# Nanobody variants against a DUF1330 domain-containing protein

The target is a DUF1330 domain-containing protein from Alphaproteobacteria.

Target sequence: MRRMMAEFVDPARDALAAFRELPDDRPIMMLNLIRYRPRAVYPAAHPLIGEEISGKDAYGRYRREAAAPFERAGGEQIWAGAPDLTVIGPRDENWDLAFIARYPTGAAFIAMLKDPDYQAAVVHRQAGVADSRLIRCGEPGR

Starting nanobody (VHH), numbered sequentially along the chain: QVQLVESGGGLVQPGRSLRLSCAASGYDVGNYAMAWYRQAPGKQRELVASIDPMDFTKYADSVKGRFTISRDNGKNTVYLQMNSLKPEDTAVYYCNVKLDNYWGQGTQVTVSS

Predicted structure:
Amino acid sequence: MRRMMAEFVDPARDALAAFRELPDDRPIMMLNLIRYRPRAVYPAAHPLIGEEISGKDAYGRYRREAAAPFERAGGEQIWAGAPDLTVIGPRDENWDLAFIARYPTGAAFIAMLKDPDYQAAVVHRQAGVADSRLIRCGEPGR
Amino acid sequence: QVQLVESGGGLVQPGRSLRLSCAASGYDVGNYAMAWYRQAPGKQRELVASIDPMDFTKYADSVKGRFTISRDNGKNTVYLQMNSLKPEDTAVYYCNVKLDNYWGQGTQVTVSS
């Protein structure tokens, strides 16, 4: 039986509620791990339903279409890497992309999620991503 | 072992161009957001341009349309093409790795009429 127990694509409501209660007087770092679906899965009503699109290519669409709302939020992708190997973790855990995005505030990140252009883009992330982690980080030492 | 070396600065007349280079060792410039900052005498260091790992760029309003940041991952080098230089561009220009706030030693650009 596969080790995969749950797939995490979209933010949980209770996580976003907690996010809004964290201090918001300085920049935040958003740590990302992404694993692509082999094939993108679009909703039945979406124009791309039935198209042979890889998960990676769907994620590429998401990134291109989310670029403007990301920039308006003051977002900046400060680091990225291609994961080679999970050295400590579940034996079958594999990631395709790792990156860190900086936002000037937590409110800026929330504003991006509410941006209509982002909401239009996010369907491609949902279609392309099999599993992900999105972790808000502050300064070390606390 | 970690090193950022800026070069390409000099004295030029207004309206001319310069190309700055930032050669990196110990960093893979393709993995990090890289930036050029500048500091004029008596002023605070200011962001001029940045480029992220996916080649998204940002520019200070004062340089938009005149300056272009770029990266060559094969040479592990970041560039700043500076066109239509003005006296107010006079400064020491610094290369920066944004994640860990690591800086080069800087290169002087002087634009003098």

All structures and binding effects here are computed, not measured.

## 1. Y32R

Q: Is Y32R predicted to be a gain-of-binding variant?

A: No, it shows a large loss against the starting design, our first reference. In CDR1, Y32 rests against W79 on a target strand. With arginine, no reliable binding pose emerges, perhaps because a flexible, charged side chain replaces that aromatic pairing poorly.

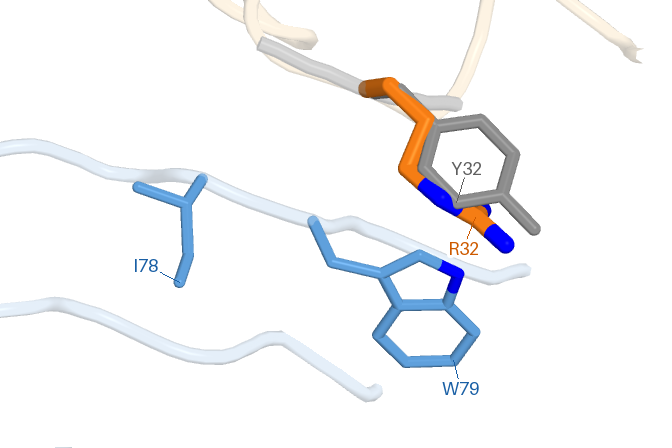
Y32R near target I78 and W79, with the old side chain gray, the new one orange and target residues blue. In every panel, a dashed line is a polar contact in that particular model; the text follows the consensus of the predictions, so the two can differ.

## 2. K98R

Q: Do the predictions support taking K98R into affinity maturation?

A: No, it seems to undermine binding. In CDR3, K98 forms a salt bridge with target E76, close to the like-charged target R102. Arginine keeps the charge, yet the pose becomes uncertain, and the contacts don't explain why.

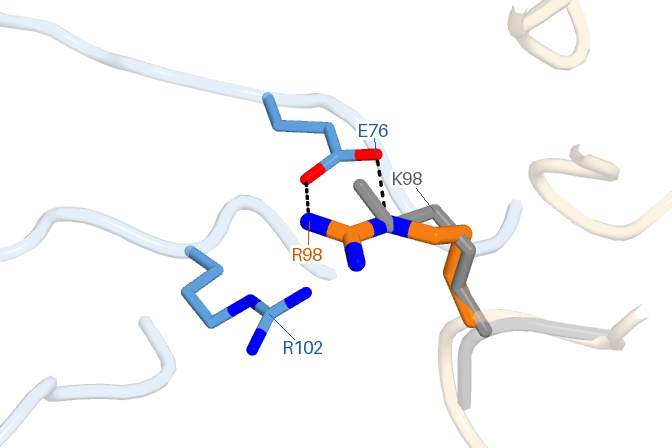
K98R beside target E76 and R102.

## 3. K98Y

Q: What is the expected outcome of K98Y relative to the reference?

A: Likely much impaired. Neutral tyrosine cannot form the salt bridge with target E76, which may be why the nanobody has no convincing placement.

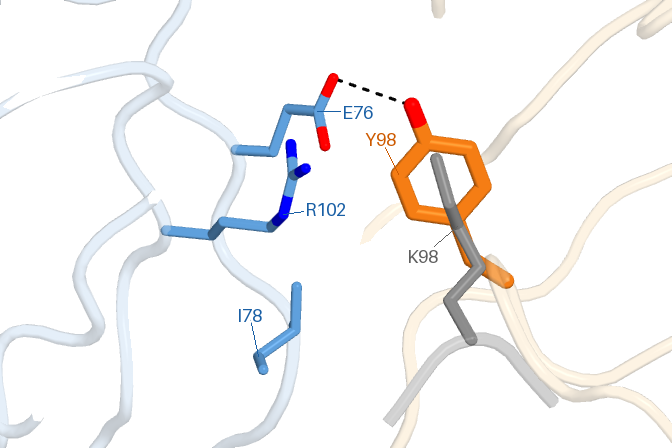
K98Y with target E76, I78 and R102.

## 4. D52Q, P53N, K58L

Q: Is predicted binding tighter or looser after D52Q, P53N and K58L?

A: Much looser. In the reference's CDR2, D52 touches target Q77, P53 lies along target Q77 to A80, and K58 hydrogen-bonds to the backbone of target G75. The variant has no dependable pose. It gives up both proline's rigidity and lysine's hydrogen-bond donor, and either could matter.

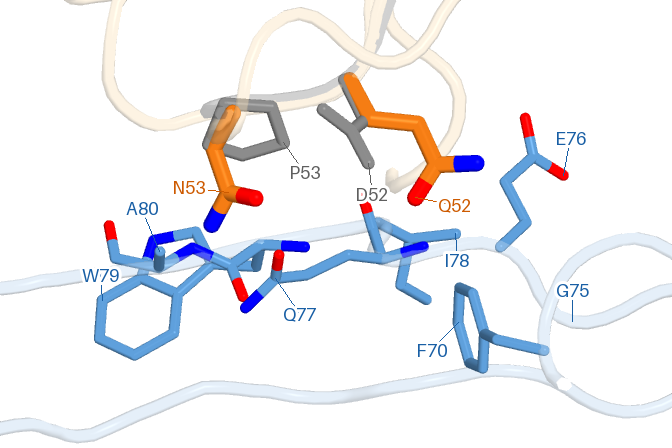
P53N and D52Q near target Q77 to A80, with the variant laid onto the earlier design's pose.

## 5. M54F, K98R, L99F

Q: Do M54F, K98R and L99F make a predicted gain-of-binding variant?

A: Yes, the gain is large, and this becomes the reference. In CDR2, M54 touches only R63 on a target helix, whereas F54 also reaches target Q77, A80, L97 and F99. The ring plausibly fills a partly hydrophobic pocket between helix and strands. Binder F56 gains contact with target R63 too.

In CDR3, the binder's new F99 meets target E76, I78 and R102, where leucine met I78 and W79. R98 keeps the salt bridge to target E76. Since K98R alone hurts, the phenylalanines are the likelier contributors, though neither is isolated.

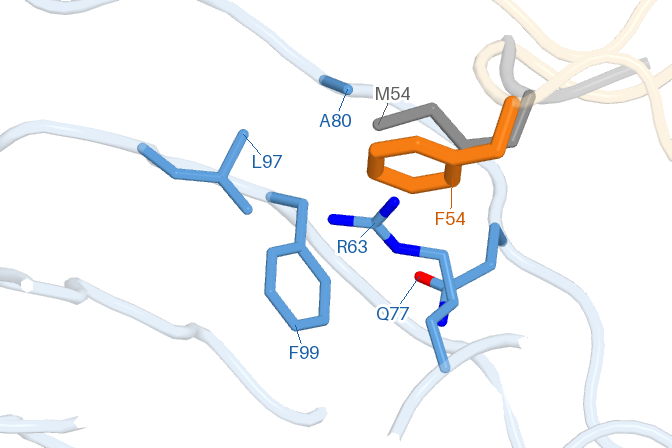
M54F among target R63, Q77, A80, L97 and F99.

## 6. A33L

Q: Do the predictions recommend A33L for affinity maturation?

A: Yes, it seems to boost binding and is carried forward. In CDR1, A33 touches target I78 and shares a backbone hydrogen bond with it. Leucine keeps both and also reaches target E76, probably covering more of the strand with nonpolar surface.

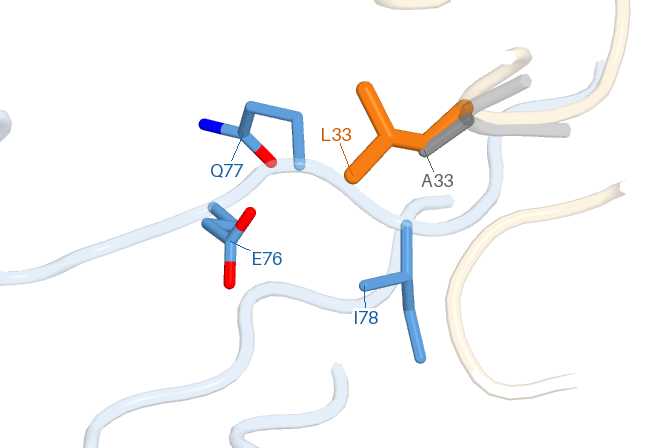
A33L against target E76, Q77 and I78.

## 7. N31G, F54L

Q: How are N31G and F54L expected to compare with the reference?

A: Likely far weaker, with no trustworthy pose. In CDR1, N31 hydrogen-bonds to the backbone of target A80. Glycine may make this stretch too flexible, while leucine may underfill the pocket that F54 occupies.

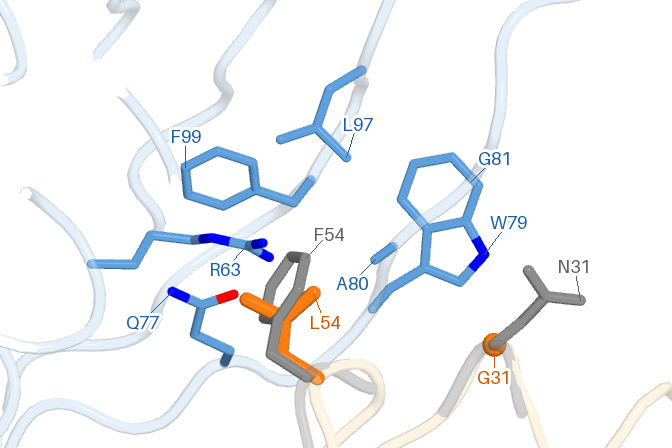
F54L and N31G near target R63, A80, L97 and F99.

## 8. F54V, F56Y

Q: Tighter or looser modelled binding after F54V and F56Y?

A: Much looser. V54 only grazes target R63 and Q77, and binder D52 loses contact with target Q77. F56 lies against the target helix at R63, R64 and A67, whereas Y56 hydrogen-bonds to target E71. That bond apparently cannot make up for a largely vacated pocket.

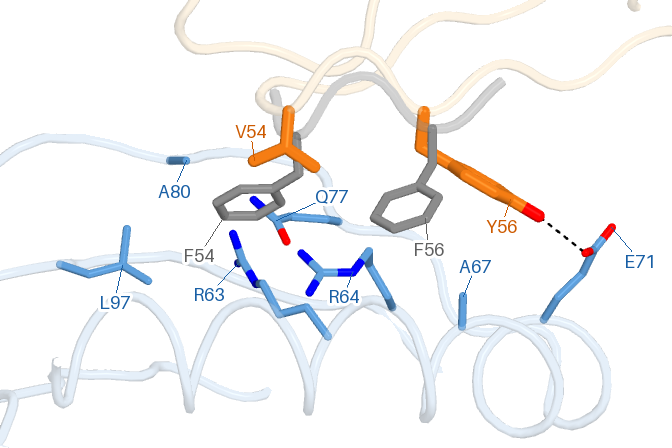
F54V and F56Y with target R63, R64, A67, E71 and Q77.

## 9. Y32I, P53V, F99L

Q: Should Y32I, P53V and F99L be considered a predicted gain in binding?

A: No, the loss is large and the pose unresolved. In the reference, Y32 meets target W79, P53 meets target Q77, W79 and A80, and binder F99 meets target E76, I78 and R102. All three replacements are hydrophobic, which suggests that shape matters as well as greasiness.

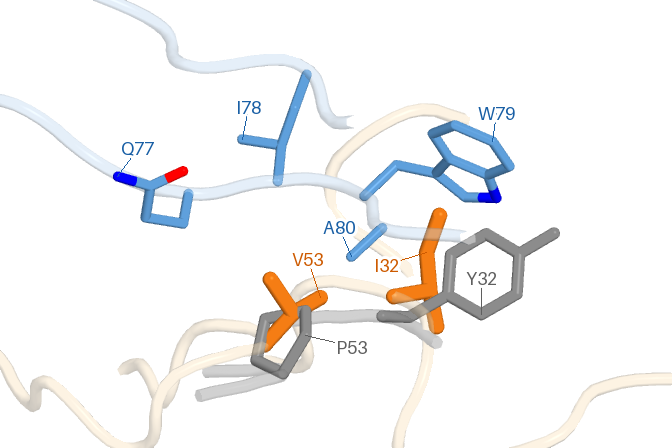
P53V and Y32I along target Q77 to A80.

## 10. F54D

Q: Going by the predictions, should F54D enter affinity maturation?

A: No, it seems to undermine binding severely. Aspartate leaves the pocket for a hydrogen bond with target Y36 and a salt bridge with target K56. The pose shifts: binder N31 now pairs its backbone with target A82 instead of A80, and binder L33 pairs with A80. Burying a charge beside target L97 and F99 is probably too costly.

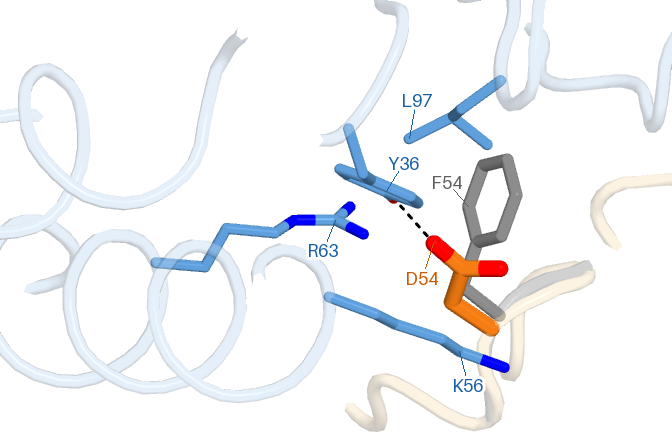
F54D with target Y36, K56, R63 and L97, with the old binder laid onto the new pose.

## 11. D100T

Q: What binding outcome is expected for D100T?

A: Likely impaired relative to the reference. Neither residue at this CDR3 position holds a lasting contact with the target. Binder P53 loses its contact with target Q77, hinting at an indirect effect, but the cause is unclear.

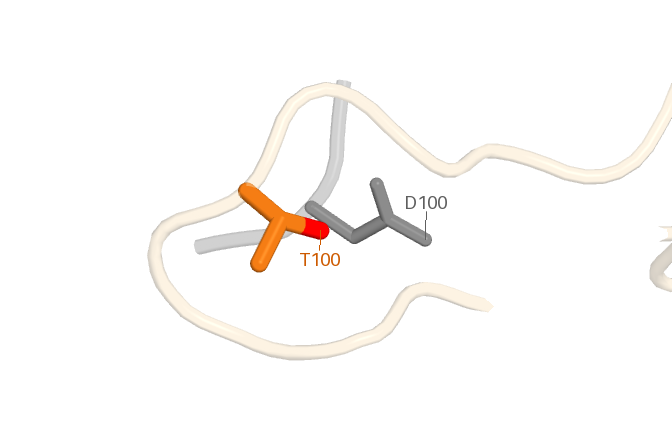
D100T, with no target residue close enough to draw.

## 12. Y32K

Q: Is Y32K predicted to bind tighter or looser?

A: Looser. Lysine only brushes target I78 and W79, and neighbouring binder N31 loses a hydrogen bond to target A80. Tyrosine's broad contact with target W79 may help hold CDR1 against the strand.

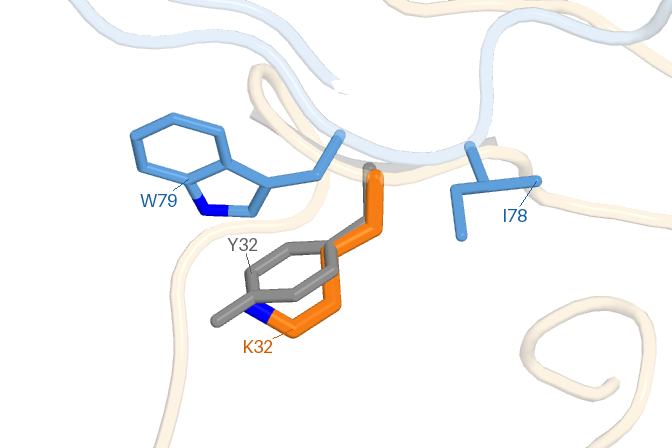
Y32K beside target I78 and W79.

## 13. N31S, F56T

Q: Do N31S and F56T amount to a predicted gain of binding?

A: No, the effect is about neutral, and the reference stays. S31 preserves asparagine's hydrogen bonds to target A80. T56 gives up phenylalanine's contacts with target R63, R64 and A67, suggesting that these are dispensable.

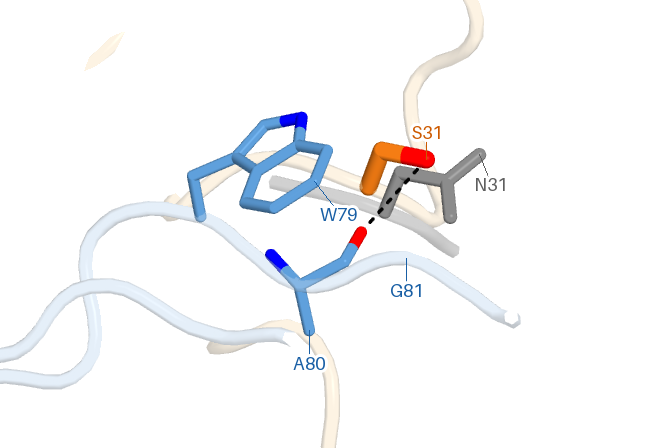
N31S near target W79, A80 and G81.

## 14. F56W, R98N, F99K

Q: Do the predictions favor F56W, R98N and F99K for affinity maturation?

A: No, they seem to weaken binding greatly, leaving no credible pose. W56 adds bulk by the target helix, N98 cannot form the salt bridge with target E76, and K99 puts a positive charge where a ring lay against target I78 and R102. Any of these could contribute.

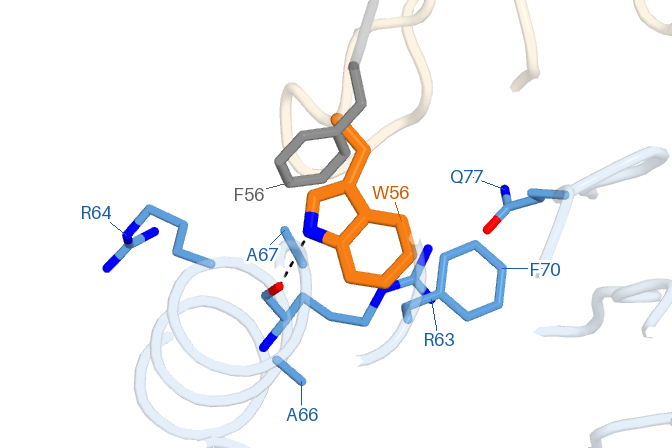
F56W near target R63, R64 and A67.

## 15. F56T, D100T

Q: What is the expected outcome of F56T with D100T?

A: Likely improved, and both join the reference. T56 drops the contacts with target R63, R64 and A67, and neither threonine steadily touches the target, so contacts don't explain the gain. D100T hurts alone and F56T is neutral alongside N31S, so the benefit may depend on the combination.

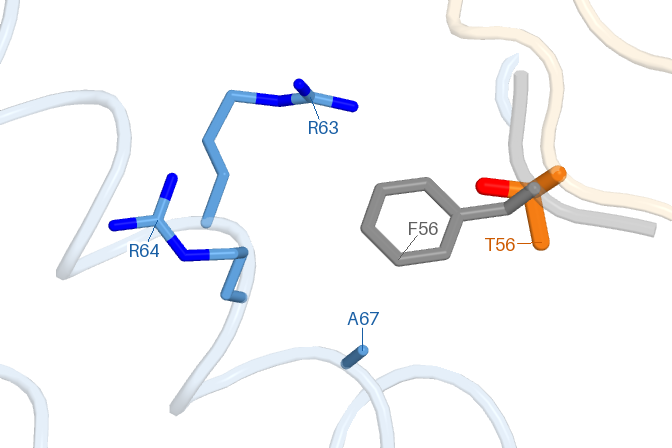
F56T beside target R63, R64 and A67.

## 16. Y32H, L33F, D52S

Q: Tighter or looser predicted binding with Y32H, L33F and D52S?

A: Far looser, and the pose is uncertain. In the reference, Y32 contacts target W79, L33 target E76 and I78, and D52 target Q77. Histidine and serine may cover too little, or phenylalanine may crowd the backbone pairing with target I78.

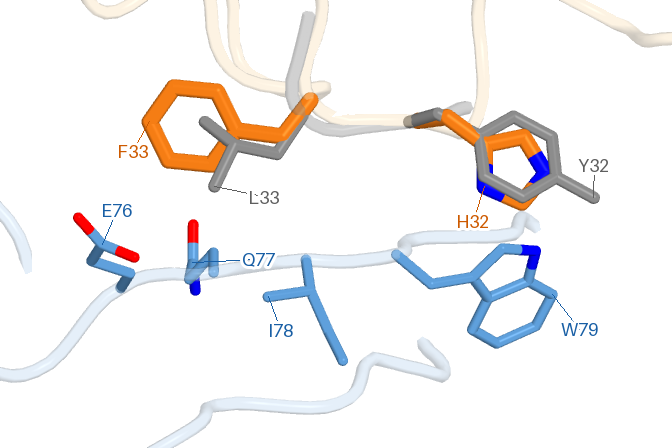
L33F and Y32H along target E76 to W79.

## 17. Y32V, P53G, F54L

Q: Do Y32V, P53G and F54L count as a modelled gain in binding?

A: No, they bring a large loss. V32 just skims target I78 and W79, G53 hardly reaches target Q77 and A80, and L54 keeps target R63 and A80 but loses Q77, L97 and F99. Binder N31 picks up contact with target W79, apparently too little to offset the thinner packing.

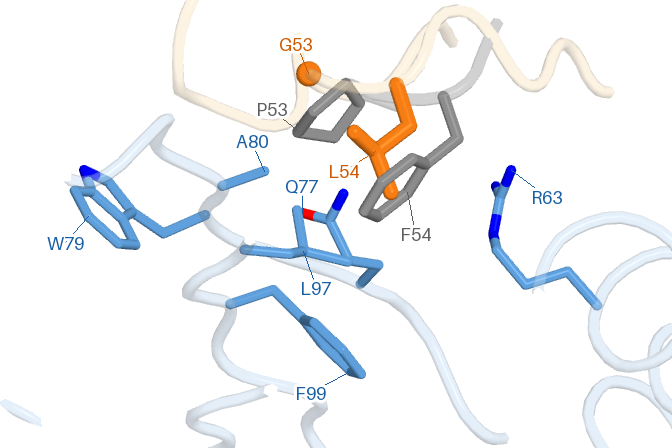
F54L and P53G with target R63, Q77, W79, A80, L97 and F99.

## 18. D28P, G30S, T56Y

Q: On the predictions, should D28P, G30S and T56Y go into affinity maturation?

A: They are optional; binding seems about unchanged, so the reference stays. CDR1 positions 28 and 30 have no persistent target contact before or after. Y56 adds a hydrogen bond to target E71, perhaps too exposed to water to be worth much.

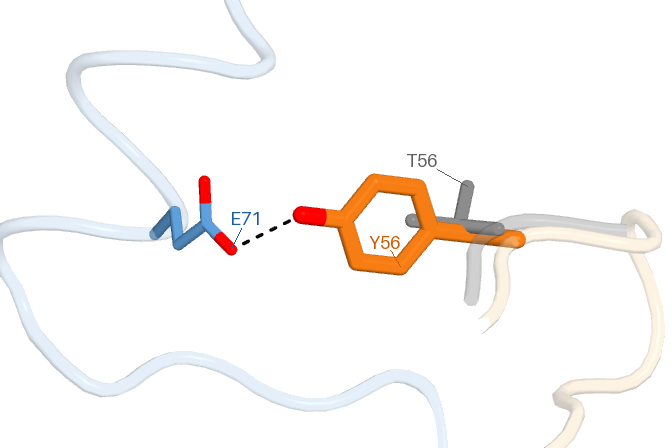
T56Y with target E71.

## What this target wants from a binder

The best design is variant 15, carrying A33L, M54F, F56T, K98R, L99F and D100T. It has a confidently modelled interface and is predicted to bind far better than the start.

Final sequence: QVQLVESGGGLVQPGRSLRLSCAASGYDVGNYLMAWYRQAPGKQRELVASIDPFDTTKYADSVKGRFTISRDNGKNTVYLQMNSLKPEDTAVYYCNVRFTNYWGQGTQVTVSS

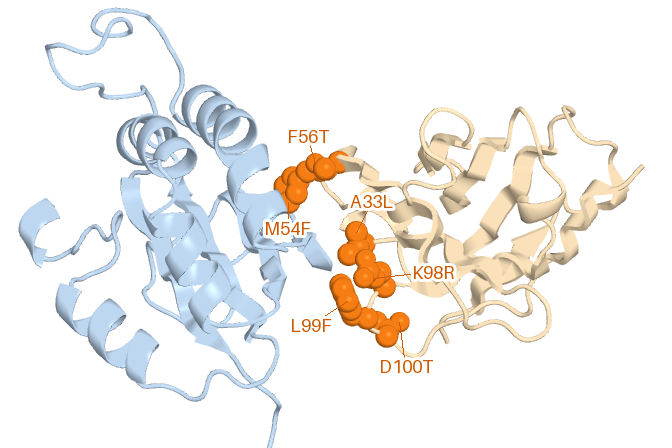
The final complex, with the target pale blue, the binder pale orange and side chains that differ from the start as orange spheres.

The predictions favor a binder that follows the target strand from E76 to A80. Binder positions 31 and 33 pair their backbones with target A80 and I78. Asparagine or serine serves at 31, leucine beats alanine at 33, and tyrosine is preferred at 32, against target W79.

In CDR2, they favor phenylalanine at 54, reaching from target R63 to L97 and F99. D52, P53 and K58 seem worth keeping, though they change only in combinations. In CDR3, they favor a positive charge at 98 for target E76, with arginine succeeding only alongside phenylalanines at 54 and 99. Binder positions 28, 30 and 56 look more tolerant, and T100 is favored only together with T56.

The changes to avoid, by these predictions, are positive residues at 32, smaller or charged residues at 54, loss of the charge at 98, and trading close packing for new polar contacts.